# Side chains at the interface of a minibinder with Mini-circle protein

The binder covered a loop-rich surface of the Mini-circle protein from Streptomycetaceae. This surface included a loop with two adjacent prolines and a run of acidic residues, an arginine-bearing loop, and a short serine-glycine-threonine stretch, with tryptophans contributed by neighbouring helices.

Target sequence: MPPAGGSRDRQRDLRPPESADGEKRTLLTFLDYLRESVVRKTEGVPDDAADTPLVPSGTSLFWLLRHLTAVELNWFVWAYEGHDGPPWEDEPQSGGETREQLVAAYSDAIARANAVIEACDDLERPGARSLRSTPPPTMRWVLVHMIEETGRHAGHADILRELHDGSVGR

Starting minibinder, 74 residues: SDFPESWATPEQLEVAIERLADAMIAASENGLDVNKEGGKAIDEFEDGFNESEMVKVMRAAYERMEEYKARKAQ

This is the structural model for those sequences.
């Protein structure tokens, strides 16, 4: 078999970059990998199909994008930074949504979250408040939680994409 | 906890909104930390709601507190 490992094969076997970076950069690198993984699973899926639940819980690719957008804002901007106002909902907009709109909203939420992460110089510093009844968690906790949640939902996106058209891979 | 399926009825959501809003308003009236007192109220009912529902409760309670403060300032 000739070198089948062209750019297409490298993209299908995407993994977090291996490095000797410090803790904050390492955690953010893993989070970025997972954020990108979710977006990639929506590529090439028609909007109606991406917004169609394929499991009884009602989970769809578009729901995952809306939900993760809200979770990024709620943990980093609302809870950790203490944004003045209520938290963000994950409800769909009336009149329908396109993949481009949802990916753009997720990108904007990520940019805002990254600004909070970059400004934090002590991973042990608690934030302003919690989304739960617990004391405000540290930046380290929020980063690890976001890796956990985004990773779990990336796995959901993998299965939903496979159910849609048989596509697999990271 | 992070699924689109509803865990709560509209009546349960309304009760949670009222309880949280009352706690937030009382905290504001008494010079207490609204986030801390709201958190105590949330602790009493959060197991009955998924995360999306809790956000709805928080948003609606926040709006009621702001409406109350605006009426009080008249």
């Amino acid at each position: 078999m000739p070198p089948a490992g062209g750019s297409r094969d490298r993209q299908r076997d995407l993994r977090p970059p291996e490095s000797a970076d410090g803790e904050k950069r390492t955690l953010l690198t893993f989070l970025d990998y997972l954020r990108e993984s979710v977006v990639r699973k929506t590529e090439g899926v028609p909007d109606d199909a991406a917004d169609t639940p394929l499991v009884p819980s009602g989970t769809s690719l578009f729901w995952l994008l809306r939900h993760l957008t809200a979770v990024e804002l709620n943990w980093f901007v609302w809870a950790y930074e203490g944004h003045d106002g209520p938290p963000w909902e994950d409800e769909p907009q009336s009149g329908g949504e396109t993949r481009e709109q949802l990916v753009a909203a997720y990108s904007d939420a990520i940019a805002r979250a990254n600004a909070v992460i970059e400004a934090c110089d002590d991973l042990e510093r608690p934030g302003a408040r919690s989304l739960r009844s617990t004391p405000p968690p540290t930046m380290r906790w929020v980063l690890v939680h976001m890796i956990e949640e985004t990773g779990r939902h990336a796995g959901h996106a993998d299965i939903l994409r496979e159910l849609h058209d048989g596509s697999v891979g990271r | 906890s992070d699924f689109p399926e509803s865990w709560a009825t509209p009546e349960q959501l309304e009760v949670a909104i009222e309880r949280l809003a009352d706690a937030m308003i009382a905290a504001s009236e008494n010079g207490l930390d609204v986030n801390k007192e709201g958190g105590k109220a949330i602790d009493e009912f959060e197991d009955g709601f998924n995360e999306s529902e809790m956000v709805k409760v928080m948003r609606a309670a926040y709006e009621r507190m702001e409406e109350y403060k605006a009426r009080k300032a008249q």

Every structure and outcome here came from computation, and no affinity was measured. Each candidate was made from the current lead, initially the starting design, and compared with it. All mutations were in the binder.

## The acidic stretch and the proline pair

The V55N and K56E side chains of the first candidate, V55->N/K56->E, lay in helix 3. It was predicted to be neither a stronger nor a weaker binder than the current lead. Binder V55 had rested against target P87 and E89, whereas asparagine hydrogen-bonded to the target's W88 backbone and met D90. Glutamate at 56 gave up the salt bridge to target E91, and the pose shifted. That bridge appeared dispensable in this combination, and the lead was kept.

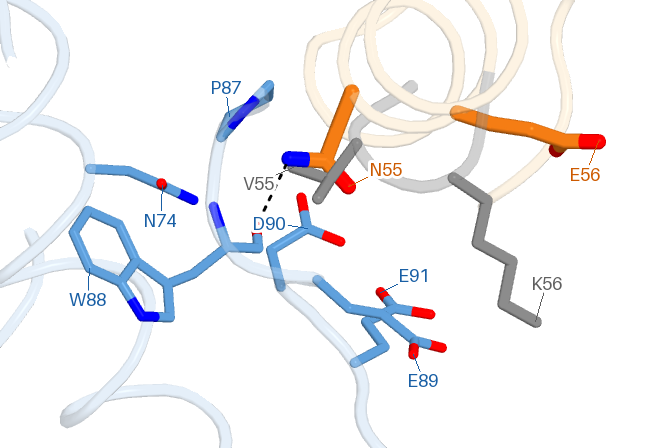
V55->N/K56->E beside target P87, W88, E89, D90 and E91, with old side chains gray, new ones orange and target residues blue. Throughout, dashed lines are the polar contacts of just the one model drawn; a bond that most other predictions lack is treated as absent in the text.

The binder bearing E5->K/N35->L was modelled to engage the target about as tightly as the current lead. Binder loop residue 5 bonded to target S57 through its backbone, which lysine did too. In helix 2, leucine at 35 traded a hydrogen bond to target R129 for nonpolar contact with W78 and G85. Binder E46 also lost its bond to the target's S133 backbone, so gains and losses may have cancelled. Neither mutation was retained.

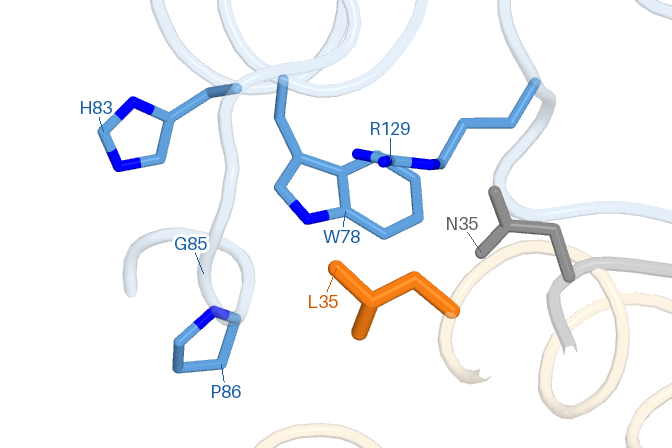
N35->L near target W78, G85 and R129.

With S52->A/R59->P, binding was expected to be far poorer, and the candidate was dropped. In helix 3, S52 had hydrogen-bonded to target D90, while R59 had lain along target P86 and P87, bonded to the P87 backbone and formed a salt bridge with E89. The variant could not be placed reliably. Proline probably disturbed the helix besides removing those interactions, although its effect was not isolated.

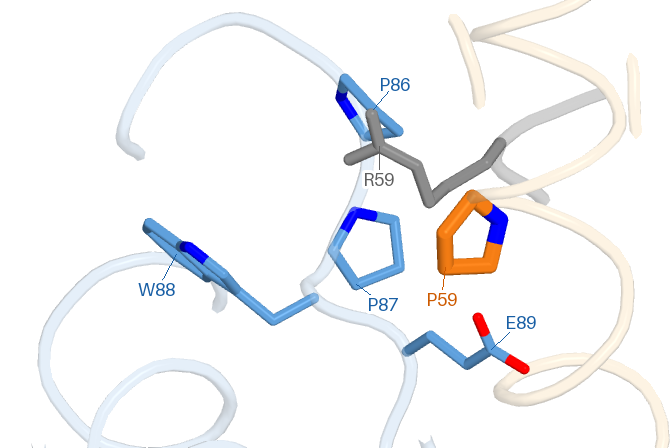
R59->P beside target P86, P87 and E89.

## The amino-terminal loop and the helix contacts

The P4->Y/Y62->K variant, built from the current lead, was the weaker binder in prediction and was set aside. Binder P4 had nestled against target S57, G58, T59 and W63, and Y62 in helix 3 had covered target G85 and P86. No dependable pose emerged. Tyrosine may have been too bulky for the proline's niche, but the lysine could also have contributed.

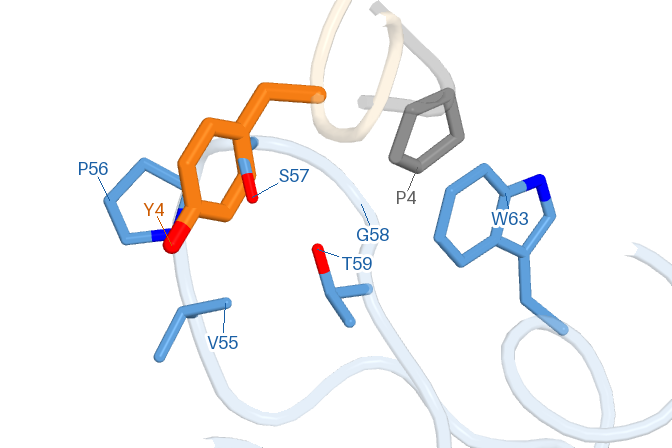
P4->Y near target S57, G58, T59 and W63, with the variant laid onto the earlier design's pose.

The candidate carrying D43->T/Y62->E was computed to hold the target about as firmly as the current lead, which stayed in place. Threonine in helix 2 still touched target S133 but lacked the aspartate's hydrogen bond. Glutamate at 62 kept contact with target P86 and let go of G85. An aromatic ring at 62 therefore seemed unnecessary.

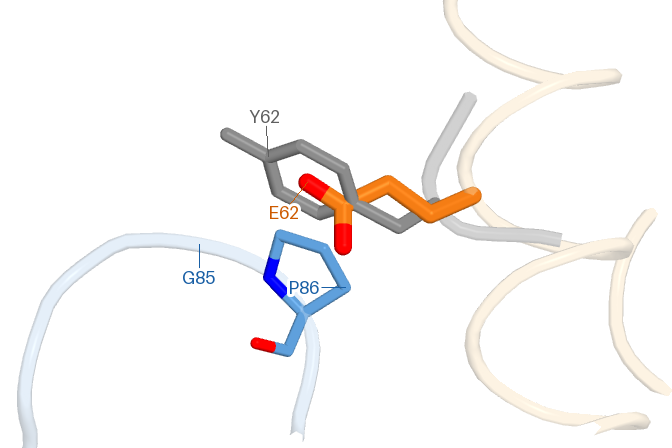
Y62->E beside target G85 and P86.

When F3->L/E46->L was made, predicted binding was comparable, and the lead was unchanged. Binder loop residue 3 only grazed the target in either form. Leucine at 46, in helix 2, exchanged hydrogen bonds to target S133 for contact with R132. Elsewhere, a new salt bridge from binder D33 to target R129 may have offset this and the loss of binder E5's backbone bond.

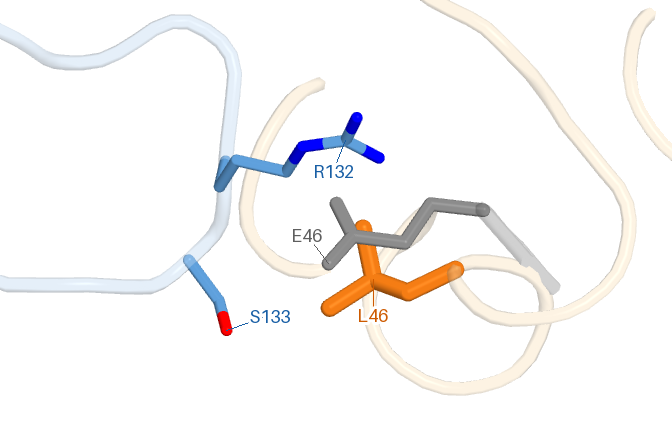
E46->L beside target R132 and S133.

## Helix 3 along the proline-bearing loop

The K56->Y/R59->V variant came out neither stronger nor weaker than the current lead in the model, and was not carried forward. Both salt bridges, to target E91 and E89, disappeared. Tyrosine found no lasting partner, but valine still lay against target P87 and E89, and binder E51 gained a hydrogen bond to target W75. Arginine at 59 was thus replaceable here, perhaps because other contacts compensated.

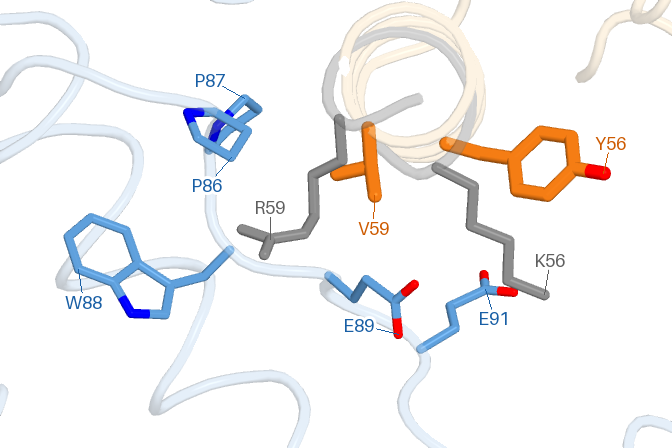
K56->Y/R59->V near target P86, P87, E89 and E91.

The binder bearing E51->L/R59->E was predicted to engage the target far less tightly than the current lead, and was discarded. Leucine removed a helix 3 charge that had sat near the similarly charged target E149, while glutamate put a negative charge where arginine had paired with target E89. Repulsion from the acidic stretch was a plausible cause, but without a trustworthy pose neither mutation could be singled out.

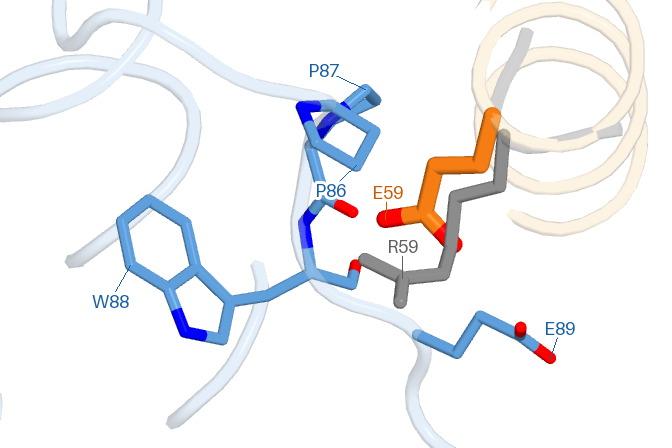
R59->E near target P86, P87 and E89, with the variant superimposed on the earlier design's pose.

With F3->S/D43->F/V55->R/R59->Y, computed binding was far poorer, so the lead remained. Binder F3 had contributed little contact, but the other mutations put large side chains where D43 had bonded to target S133 and where V55 and R59 had met target P87 and E89. Crowding and lost polar bonds were possible explanations, though the model settled on no convincing arrangement.

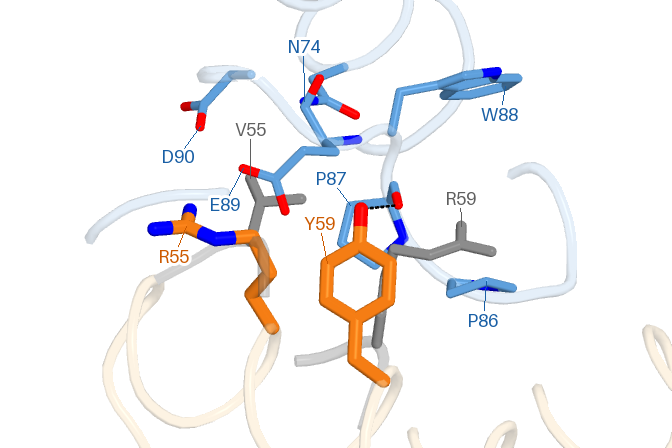
V55->R/R59->Y beside target P86, P87, E89 and D90.

## Between target W78 and the arginine-bearing loop

The N35->F/E51->T variant was predicted to be the stronger binder and became the current lead. Where asparagine had reached only target R129, phenylalanine also spread over W78, G85, P86 and P87. Such tryptophan and proline surfaces suit a flat aromatic ring, which covered more of them than leucine had. Threonine at 51 made little contact but removed the like charge near target E149. The pose shifted, pairing binder D33 with target R129 and loosening binder P4. The ring offered the more obvious explanation, but was not tested alone.

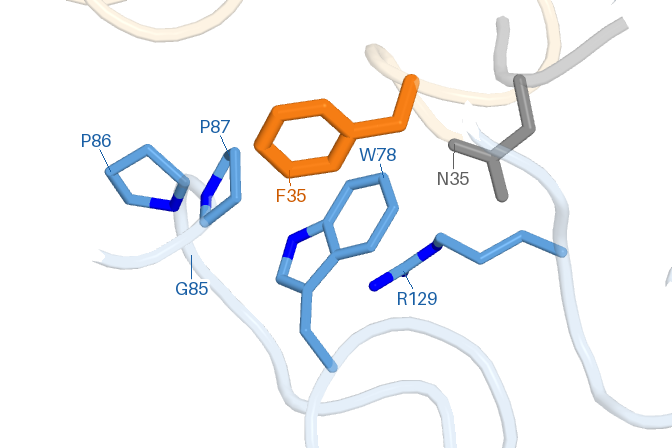
N35->F among target W78, G85, P86, P87 and R129.

The binder carrying E46->H/V55->I was modelled to grip the target more tightly than the current lead, and replaced it. Histidine stayed against target R132 and S133 without the earlier hydrogen bonds. Valine at 55 had touched only target P87 in this pose, while isoleucine, one carbon larger, also reached D90 and L131. Fuller packing between the two target loops may have helped, although the histidine's share was unknown.

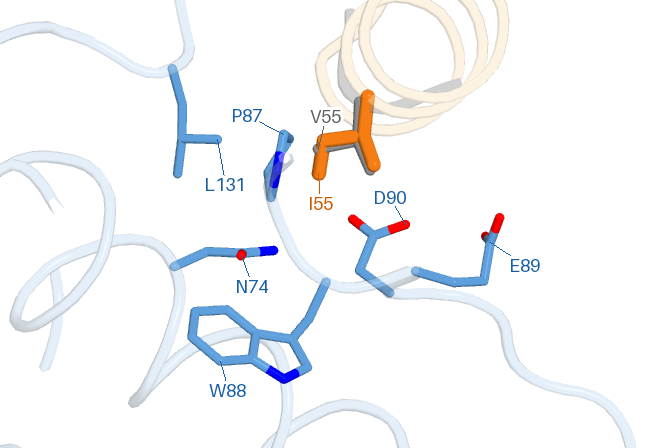
V55->I near target P87, D90 and L131.

Once H46->A/T51->E was made, binding was expected to be comparable, and neither mutation was kept. Alanine lost the histidine's packing but bonded to target R132 through its backbone. Glutamate gave up the threonine's hydrogen bond to that arginine and leaned on target L131. New bonds from binder D43 and F49 to the same loop may have balanced the losses.

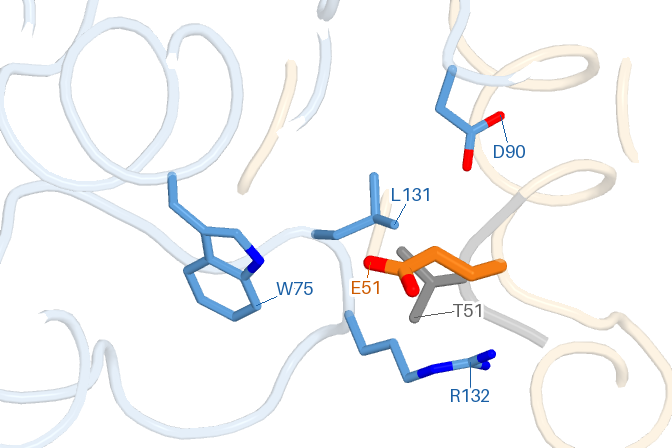
T51->E near target W75, D90, L131 and R132.

The D2->E/F35->L/I55->V/R59->N variant was by far the weaker binder in prediction, leaving the current lead in place. Binder residue 2 had no stable contact before or after. Leucine at 35 lost target W78 and both prolines, and valine at 55 lost target D90 and L131. Asparagine at 59 kept the bond to the target's P87 backbone but no longer reached E89. Thinner packing at several sites together was the likely cause.

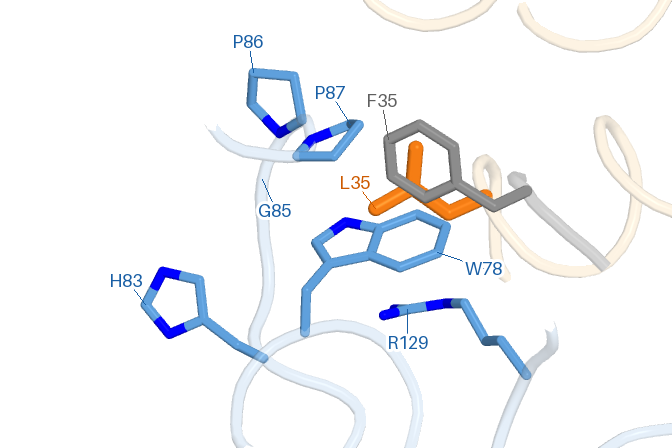
F35->L among target W78, G85, P86, P87 and R129.

## Around target P87 and L131

The binder bearing D43->Y/I55->V was computed to engage the target less tightly than the current lead, and was not kept. Tyrosine lay against target S133, which aspartate had only brushed, while binder H46 lost its contact there. Valine again withdrew from target D90 and L131. A regained salt bridge between binder R59 and target E89 apparently did not make up the difference.

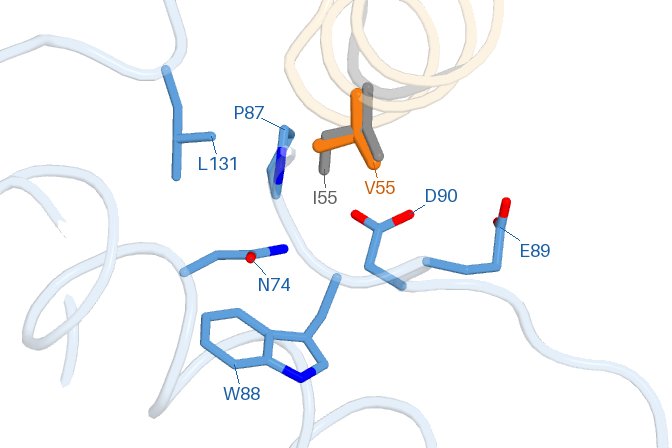
I55->V beside target P87, D90 and L131.

With F3->S/I42->M/T51->E/I55->V, predicted binding was far better, and all four mutations were carried forward. Serine at 3 and methionine at 42, in helix 2, made only glancing contacts where there had been no steady ones. Glutamate at 51 hydrogen-bonded to target W75 in place of the threonine's bond to R132, despite lying near E149. Valine met target P87, E89 and L131. The pose shifted, letting the backbone of binder S1 bond to target H67 and H153, and binder D2 form a salt bridge with target R152, although binder D33 lost its bridge. Since T51->E and I55->V had appeared earlier without a gain, the benefit may have depended on the whole combination and its newly anchored amino terminus.

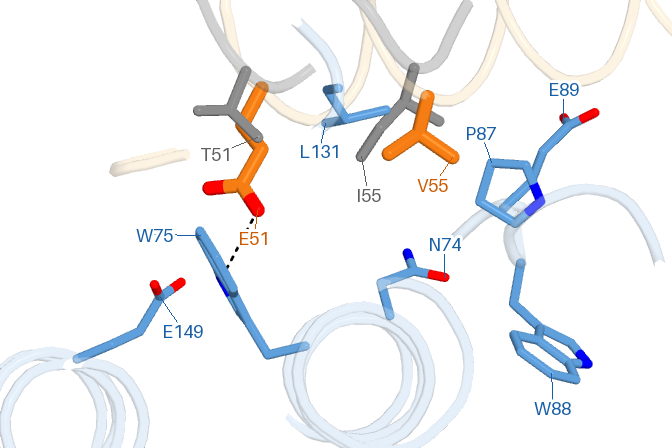
T51->E/I55->V near target W75, P87, E89, L131 and E149.

## The interface as a whole

The last candidate was the best overall, predicted to bind far better than the start, from which it differed by F3->S/N35->F/I42->M/E46->H.

Final sequence: SDSPESWATPEQLEVAIERLADAMIAASENGLDVFKEGGKAMDEFHDGFNESEMVKVMRAAYERMEEYKARKAQ

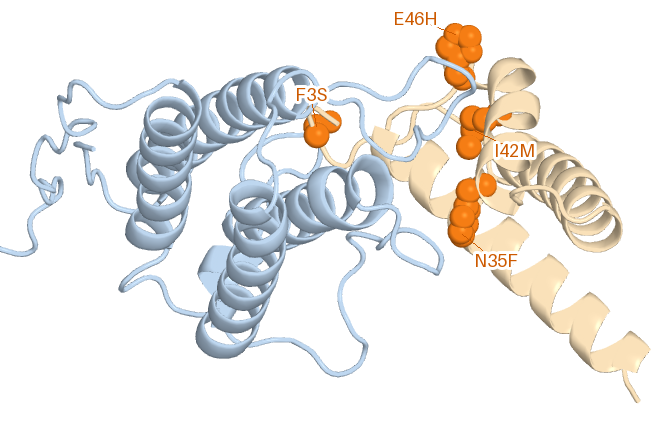
The final complex, with the target pale blue, the binder pale orange and side chains that differ from the start as orange spheres.

The predictions favored an aromatic ring at binder position 35, covering target W78 and the proline-bearing loop. They favored a branched nonpolar residue at 55, with the choice of valine or isoleucine apparently depending on the pose, and binder M58 joined it against target P87 and L131. In the best model, binder D43 and H46 supplied hydrogen bonds to target S133 and R132, while binder E51, S52, K56 and R59 offered polar partners to target W75, D90, E91 and the P87 backbone. At the amino terminus, it combined a bonded S1 backbone, an acidic D2, a small residue at 3 and a compact P4.

Individual salt bridges and hydrogen bonds were often expendable. The predictions argued against proline or an acidic residue at binder position 59, bulky replacements at 4 or across 43 and 55, and shrinking 35, 55 and 59 together, with each caution resting on combined mutations.